# Editing a minibinder against Gar1

The target is Gar1 from the Asgard group of archaea, a protein of the H/ACA RNA-protein complex that converts uridine to pseudouridine in RNA. The binding site is an exposed strand edge and its neighbouring loops, a hydrophobic patch bordered by charged side chains.

Target sequence: MRRLGNVLHVSTRGSLIIRCEKTPPIGGKVVNKKVEPVGKIIDVFGPVNSPYVAIRAKHSDKIKHDKDEDARRAYLESYIGQVMYLYKK

Starting minibinder, 77 residues: MKKLEEKPSENQKASVTLDDEDRFSIDFQDGDDKFMIQASRKKADTVEEPLDEIKKEYGLSPEFMEFIMKMFLKVIN

Computed backbone of the complex, before any changes:
């Protein structure tokens, strides 16, 4: 399990954004410190030496039945400051 | 595998690669600054959001961004 970094903000399209020191693989599984599933890496972008990483949260769709965009964004924003990890096995 | 490389100016370079597994990589340089965008085509079908995030921090010109987008569209099609 490799430390990726802490969540900085939520993008306009609803991805968790972190800043990493090393480029992680697209499609990599992301977990929290308790090894609980968070989501998958969908984009890596920015400076080659310090890239941004976009994570699609696994349960972002479960707020949809609530139809409240504010609730969905608040759920995603609860990740801000939490440390994310790359699950390698 | 498809690849396109261009130098729109003396200080600018860009390359776009699409592999056989529908993963794409855009590598570009503006002066001393080197950037990348990597994603799966199945999960991301545009580069507008990554470019907008980079533009906020690094001040890329609209002309260079349009050039990169046109290169991307040539490789994808």
């Amino acid at each position: 399990m490799r430390r990726l970094g802490n969540v900085l903000h939520v993008s306009t399209r609803g991805s968790l954004i972190i800043r990493c020191e090393k480029t992680p693989p697209i499609g990599g599984k992301v977990v929290n410190k308790k090894v609980e599933p968070v989501g998958k890496i969908i984009d890596v972008f920015g400076p080659v030496n310090s890239p941004y990483v976009a994570i699609r949260a696994k349960h972002s769709d479960k707020i949809k039945h609530d139809k409240d965009e504010d609730a969905r964004r608040a759920y995603l924003e609860s990740y801000i400051g939490q440390v994310m990890y790359l699950y390698k096995k | 595998m498809k690849k396109l490389e261009e130098k729109p100016s003396e200080n600018q370079k860009a390359s776009v690669t699409l592999d056989d597994e529908d993963r794409f990589s855009i590598d570009f340089q503006d002066g001393d600054d080197k950037f990348m965008i990597q994603a799966s085509r199945k999960k991301a079908d545009t580069v507008e959001e990554p470019l907008d995030e980079i533009k906020k921090e690094y001040g890329l010109s609209p002309e260079f961004m349009e050039f990169i987008m046109k290169m991307f569209l040539k490789v994808i099609n």

All structures and binding effects here are computational estimates that only experiments could confirm.

The binder lays its fourth strand alongside the target, so that binder K34, M36 and Q38 form backbone hydrogen bonds with target V48, G46 and V44, respectively. Binder F35 and I37 cover the target's F45 to P47 stretch, helped by P50, E53, I54 and Y58 from the binder's first helix. That helix also makes polar contacts through E49 and E57. Each round edits the baseline, meaning the best design so far.

## Round 1: K43->R

Binder K43, in the loop after the fourth strand, rests against target I42. With arginine in its place, computed binding goes up, and the edit enters the baseline.

In this model R43 has no stable target partner, and binder E49 loses its hydrogen bond to the backbone of target R13. Arginine offers more hydrogen-bond donors than lysine, but these contacts do not explain the gain.

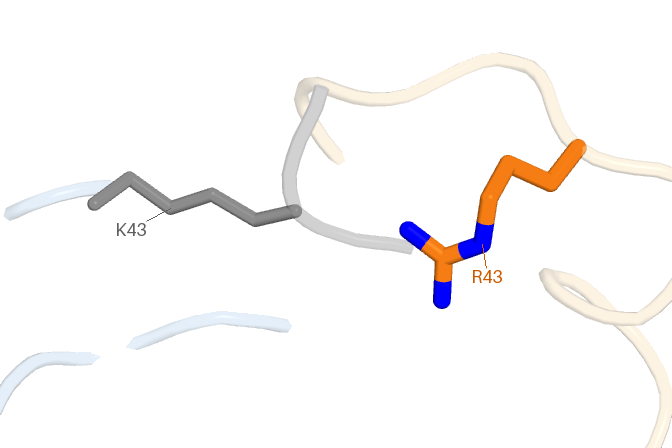
K43->R with the old binder laid onto the new pose, the old side chain gray and the new one orange; target residues, blue in close-ups, are too distant to be drawn here. Dashes in these pictures mark polar contacts in a single prediction; some don't hold up in repeat predictions, and the text doesn't count them.

## Round 2: E48->I

Binder E48, in the first helix, has no lasting contact with the target. Isoleucine is predicted to be tolerated, with binding about the same, and the baseline keeps E48.

I48 does not engage the target either, while neighbouring binder E49 loses its packing against target R13. The position probably contributes little to the interface.

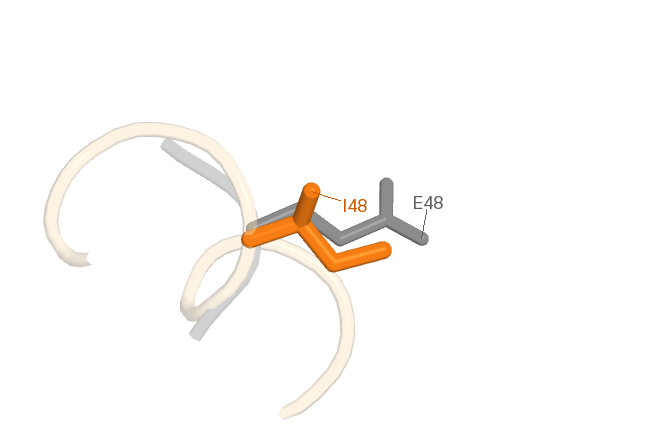
E48->I with the old binder overlaid on the new pose and no target residue near enough to draw.

## Round 3: I37->V

This edit trims one carbon from binder I37, which lies in the fourth strand against target F45. The predicted effect is strongly positive, and V37 is carried forward.

Valine still touches F45, and binder E49 stops packing against target R13, so the contacts offer no clear explanation. Both side chains are beta-branched and suit a strand; perhaps the smaller one lets the two proteins settle together more comfortably.

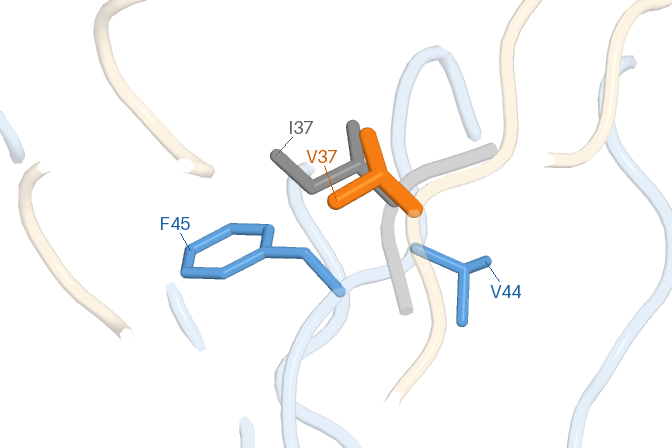
I37->V beside target V44 and F45.

## Round 4: M36->F and Y58->K

Binder M36 reaches from the fourth strand to target T23, V44, V48 and P51, while binder Y58 in the helix leans on target P47. Computed binding goes down with the two edits, and neither is kept.

F36 spreads over target V44 through V48 and P51 but leaves T23, and K58 lets go of P47. Binder R43 and E49 lose the salt bridges they have in the baseline, although E49 gains hydrogen bonds. Either a bulky ring at 36 or the loss of ring-on-proline packing at 58 could be responsible.

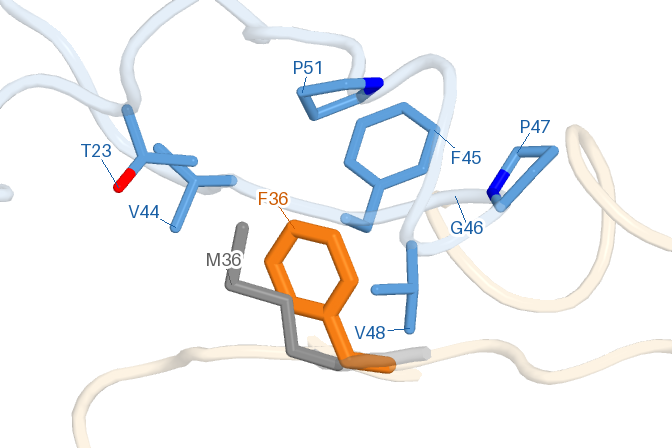
M36->F among target T23, V44, F45, G46, P47, V48 and P51.

## Round 5: M36->F and E57->D

The same replacement of M36 now comes with a shortening of binder E57, a helix residue hydrogen-bonded to target Y52. The pair is predicted to be severely damaging, and the baseline stands.

D57 retains that hydrogen bond, and F36 touches a broad stretch of the target. Yet binder Q38 parts from target I26, and binder E49 loses its salt bridge to target R13. Both losses also occur in round 4, suggesting that the ring shifts the binder, though this round cannot separate the two edits.

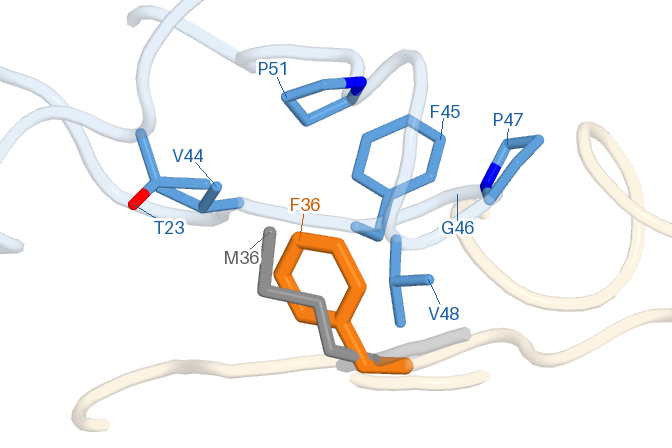
M36->F in this round's model, with target T23, V44 through V48, and P51.

## Round 6: K34->Y and R43->K

Binder K34, in the fourth strand, touches target V48 and pairs with its backbone. In the current baseline, binder R43 lies against target I42 and forms a salt bridge with target D43, close to the like charge of target R56. Computed binding goes down sharply, so both edits are dropped.

Y34 preserves the V48 contacts. K43 loses both I42 and the salt bridge while staying near R56. That makes the lysine the likelier cause, although the tyrosine may contribute.

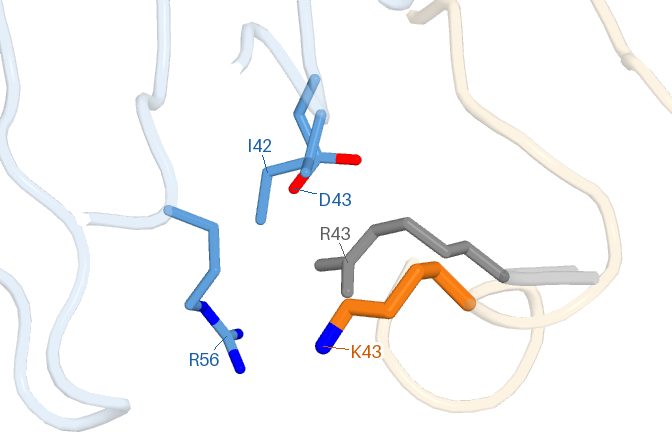
R43->K near target I42, D43 and R56.

## Round 7: R43->N

Here the only edit puts asparagine in place of binder R43, the partner of target I42 and D43. The predicted effect is strongly negative, and arginine stays.

N43 only grazes I42 and has no salt bridge. Removing the positive charge near target R56 evidently does not compensate, nor does new packing between binder A39 and target D43. Together with round 6, this suggests that the site rewards arginine's reach and shape as well as its charge.

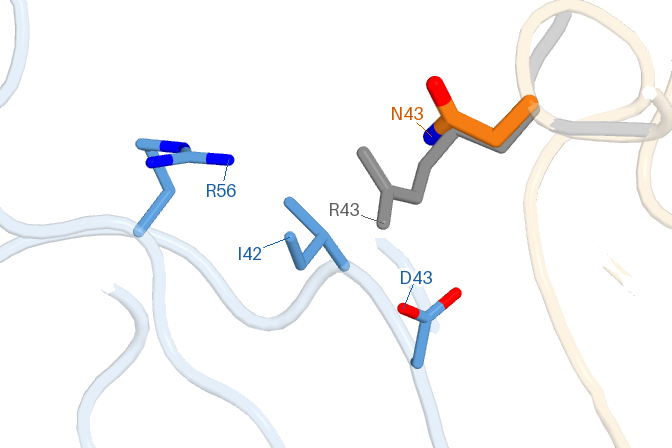
R43->N with target I42, D43 and R56.

## Round 8: Q38->W

Binder Q38, in the fourth strand, contacts target I26 and pairs with the backbone of target V44. Tryptophan here is predicted to be damaging and is not adopted.

W38 keeps both interactions and also reaches target T23, so lost contacts cannot account for the result. The large ring may be awkward to accommodate beside the paired strands.

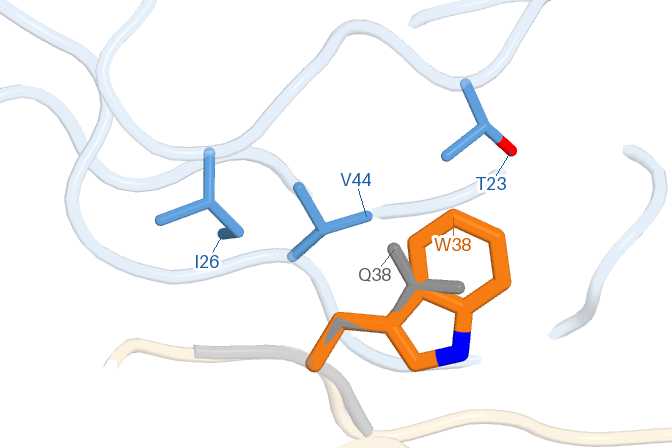
Q38->W next to target T23, I26 and V44.

## Round 9: A39->Y

Tyrosine replaces binder A39, a fourth-strand residue in only faint contact with target I26, I42 and D43. Computed binding goes down by a large margin, leaving alanine in the baseline.

Y39 presses against D43. One plausible reading is that the ring crowds this spot and screens a charged group from water. Light contact does not necessarily mean there is room to fill.

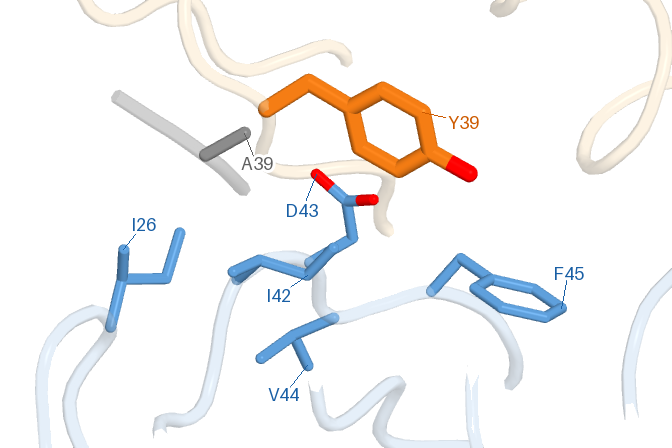
A39->Y with target I26, I42, D43, V44 and F45.

## Round 10: F35->H and M36->Y

These edits alter neighbours in the fourth strand: binder F35 covers target G46 and P47, and binder M36 meets target T23, V44, V48 and P51. Their predicted effect is strongly negative, and the baseline is unchanged.

H35 covers the same residues as before. Y36 keeps methionine's partners, adds target P47 and hydrogen-bonds to T23. Histidine may be too polar for its patch, or tyrosine too bulky for its own; their separate effects are unknown.

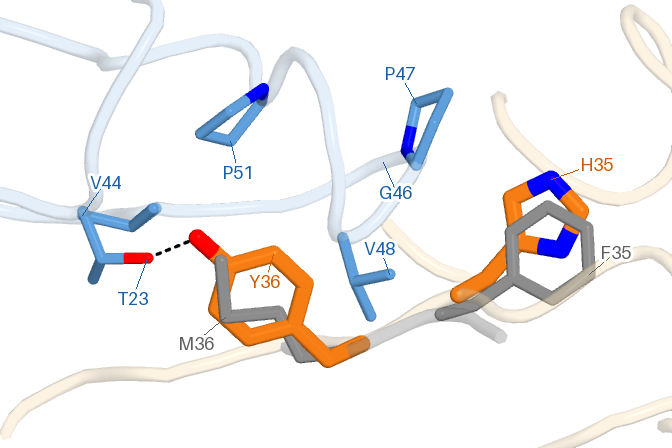
M36->Y and F35->H against target T23, V44, G46, P47, V48 and P51.

## Round 11: E49->S

Binder E49, in the first helix, forms a salt bridge with target R13. Changing it to serine is predicted to be highly damaging, so glutamate remains.

S49 makes no sustained contact, presumably because it is short and uncharged. Salt bridges appear elsewhere, from binder D45 to target R13 and from binder E57 to target R19, without rescuing the design. Charge pairs do not seem to be interchangeable here.

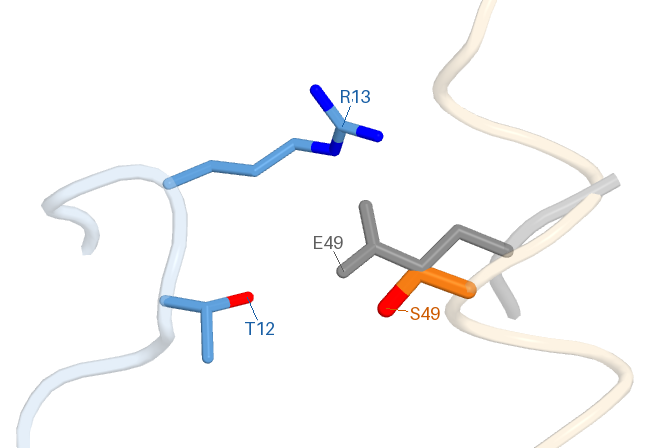
E49->S beside target T12 and R13.

## Round 12: R23->I and M36->L

Binder R23, in the third strand, touches target I26, and binder M36 sits among target T23, V44, V48 and P51. With isoleucine and leucine in their places, computed binding goes up. Both edits join the baseline.

I23 keeps the I26 contact, now matching one hydrophobic side chain with another. L36 trades target P51 for F45 and retains the backbone hydrogen bond to target G46. Better hydrophobic fit at either position could explain the gain, so neither edit takes the credit alone.

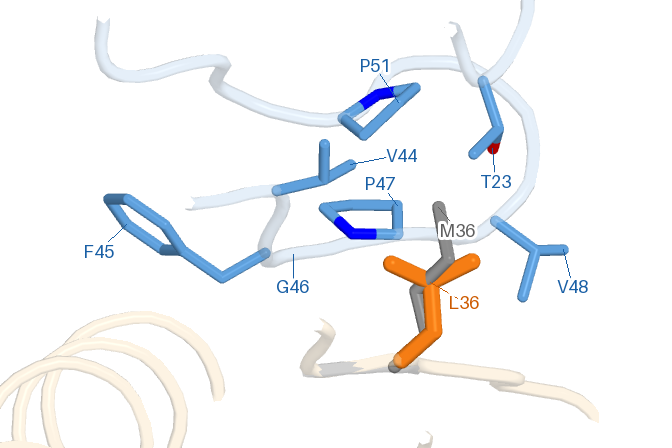
M36->L among target T23, V44 through V48, and P51.

## Round 13: R43->H

Binder R43 still contacts target I42 and pairs with target D43. Substituting histidine has a negative predicted effect, and the edit is set aside.

H43 holds on to neither partner, and binder L36 loses touch with target F45. Histidine is shorter and mostly uncharged at neutral pH, which probably makes it a poor stand-in.

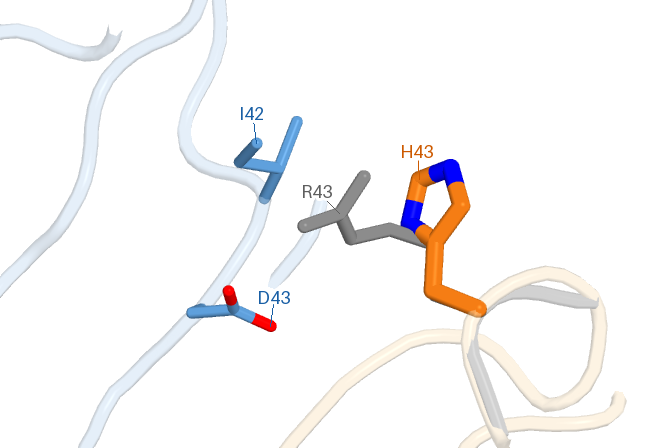
R43->H near target I42 and D43.

## Round 14: L36->R and E53->D

Binder L36 nestles against target T23, V44, F45 and V48, while binder E53 in the helix just brushes F45. Together the edits are predicted to be damaging, and neither carries forward.

R36 hydrogen-bonds to T23 and keeps V48 and the backbone pairing, but gives up V44 and F45. D53 has no persistent contact. Placing a charge on a hydrophobic patch is a likely cost, though the shorter acid at 53 may also matter.

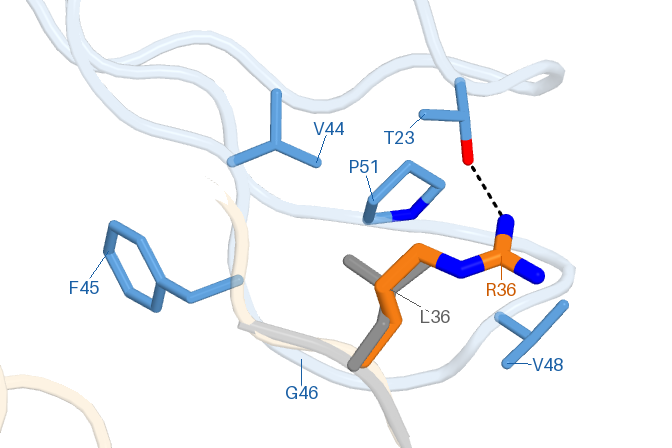
L36->R with target T23, V44, F45, G46, V48 and P51.

## Round 15: K34->E

This edit reverses the charge of binder K34, the strand residue paired with target V48. Computed binding is essentially unchanged, and the baseline keeps lysine.

E34 makes the same backbone hydrogen bond and the same contact with V48. The position appears to work through its backbone and nonpolar atoms, with little role for the charged tip.

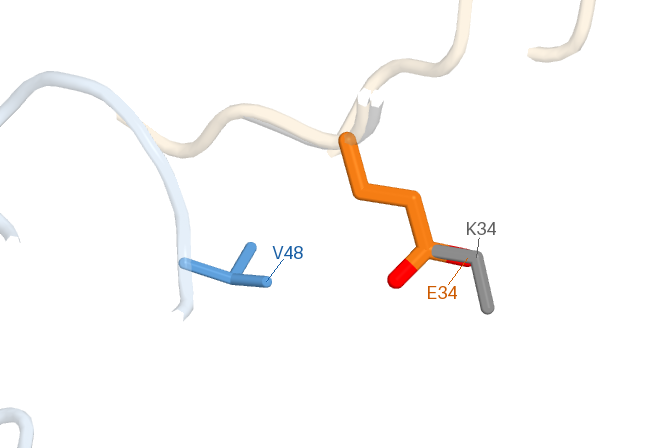
K34->E beside target V48.

## Round 16: S40->N and R43->S

Binder S40, in the fourth strand, skims target I26 and I42, and binder R43 engages target I42 and D43. Computed binding goes down when both are replaced, so the baseline holds.

N40 remains as marginal as serine was, whereas S43 loses both partners. The edits are not separated, but the result agrees with the other replacements of R43.

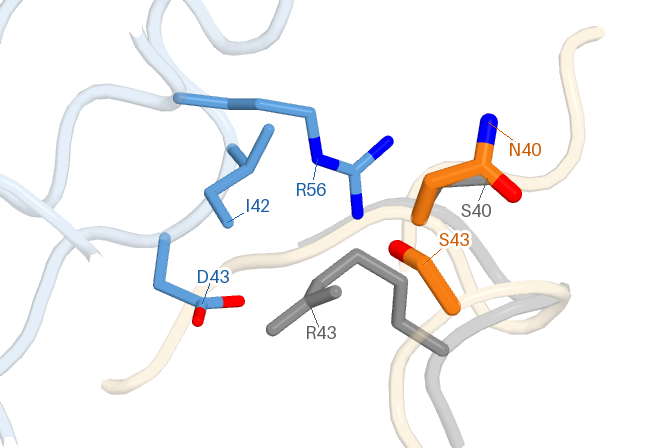
R43->S and S40->N near target I42, D43 and R56.

## Round 17: I54->M

Binder I54 extends from the first helix onto target G46. Methionine is predicted to be tolerated but brings no clear gain, and I54 stays.

M54 touches target F45 as well as G46. The added contact may be offset by the cost of ordering a more flexible side chain.

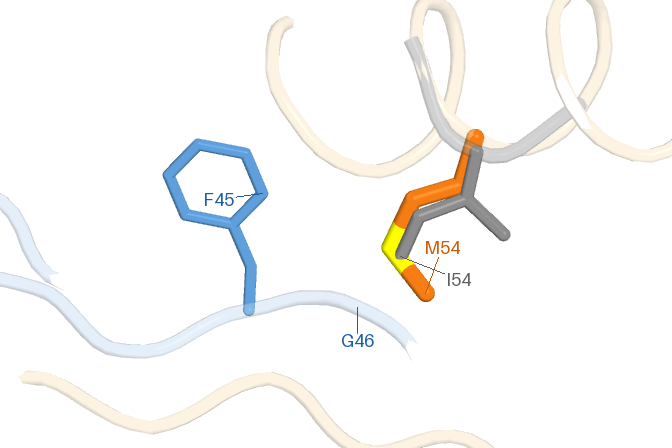
I54->M over target F45 and G46.

## Round 18: L36->F

Phenylalanine now comes as a single edit, replacing binder L36 and its contacts with target T23, V44, F45 and V48. The predicted effect is strongly negative, and leucine is retained.

F36 keeps those partners and adds packing against target G46, P47 and P51. However, binder Q38 separates from target I26, as in both earlier F36 designs. This time the loss can be assigned to the ring, which probably gains its contacts at the expense of the fit nearby.

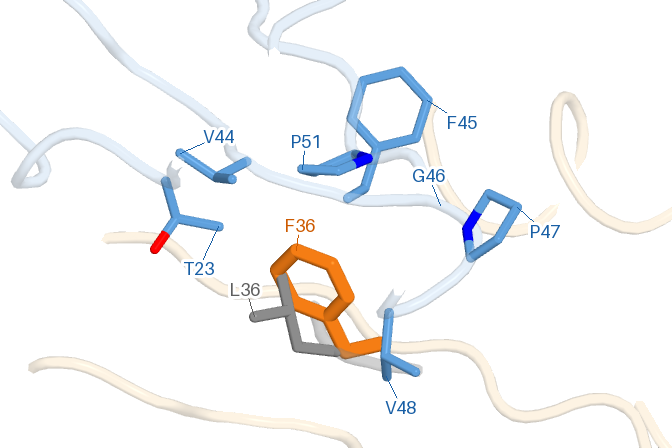
L36->F among target T23, V44 through V48, and P51.

## The resulting design

The best design is the baseline from round 12, carrying R23->I, M36->L, I37->V and K43->R. Its computed binding is far better than that of the starting design, and its interface is predicted with confidence.

Final sequence: MKKLEEKPSENQKASVTLDDEDIFSIDFQDGDDKFLVQASRKRADTVEEPLDEIKKEYGLSPEFMEFIMKMFLKVIN

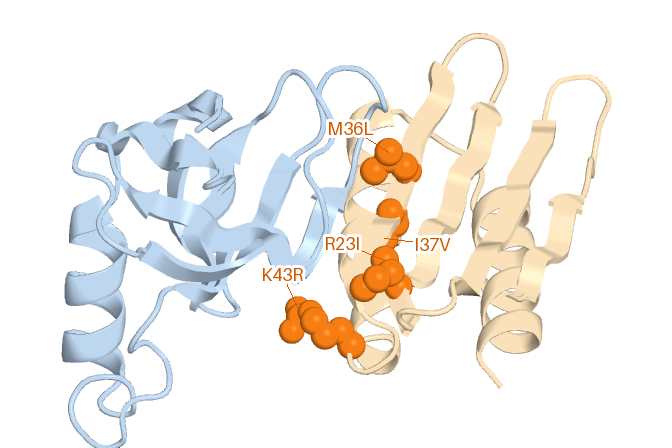
The whole final complex, with the target pale blue, the binder pale orange and the side chains that differ from the start as orange spheres.

## What Gar1 wants from a binder

The predictions favor a strand whose backbone at binder positions 34, 36 and 38 pairs with target V48, G46 and V44, supported by modestly sized hydrophobic side chains. Valine is preferred to isoleucine at binder 37, against target F45. Leucine at binder 36 and isoleucine at binder 23 are favored as a pair. Binder F35, P50, I54 and Y58 complete the cover over target F45 to P47, and binder E57 hydrogen-bonds to target Y52.

At the edges, the models favor arginine at binder 43, facing target I42 and D43, and glutamate at binder 49, facing target R13. There is more freedom at binder 34, 48 and 54, where glutamate, isoleucine and methionine, respectively, leave predicted binding about the same.

The predictions argue against aromatic rings at binder 36, 38 and 39, and against shorter, neutral residues at 43 and 49. Histidine at 35, arginine at 36 and lysine at 58 are also suspect, though each appears only alongside another edit. On this surface, the models tend to favor a compact fit over a larger side chain that touches more of the target.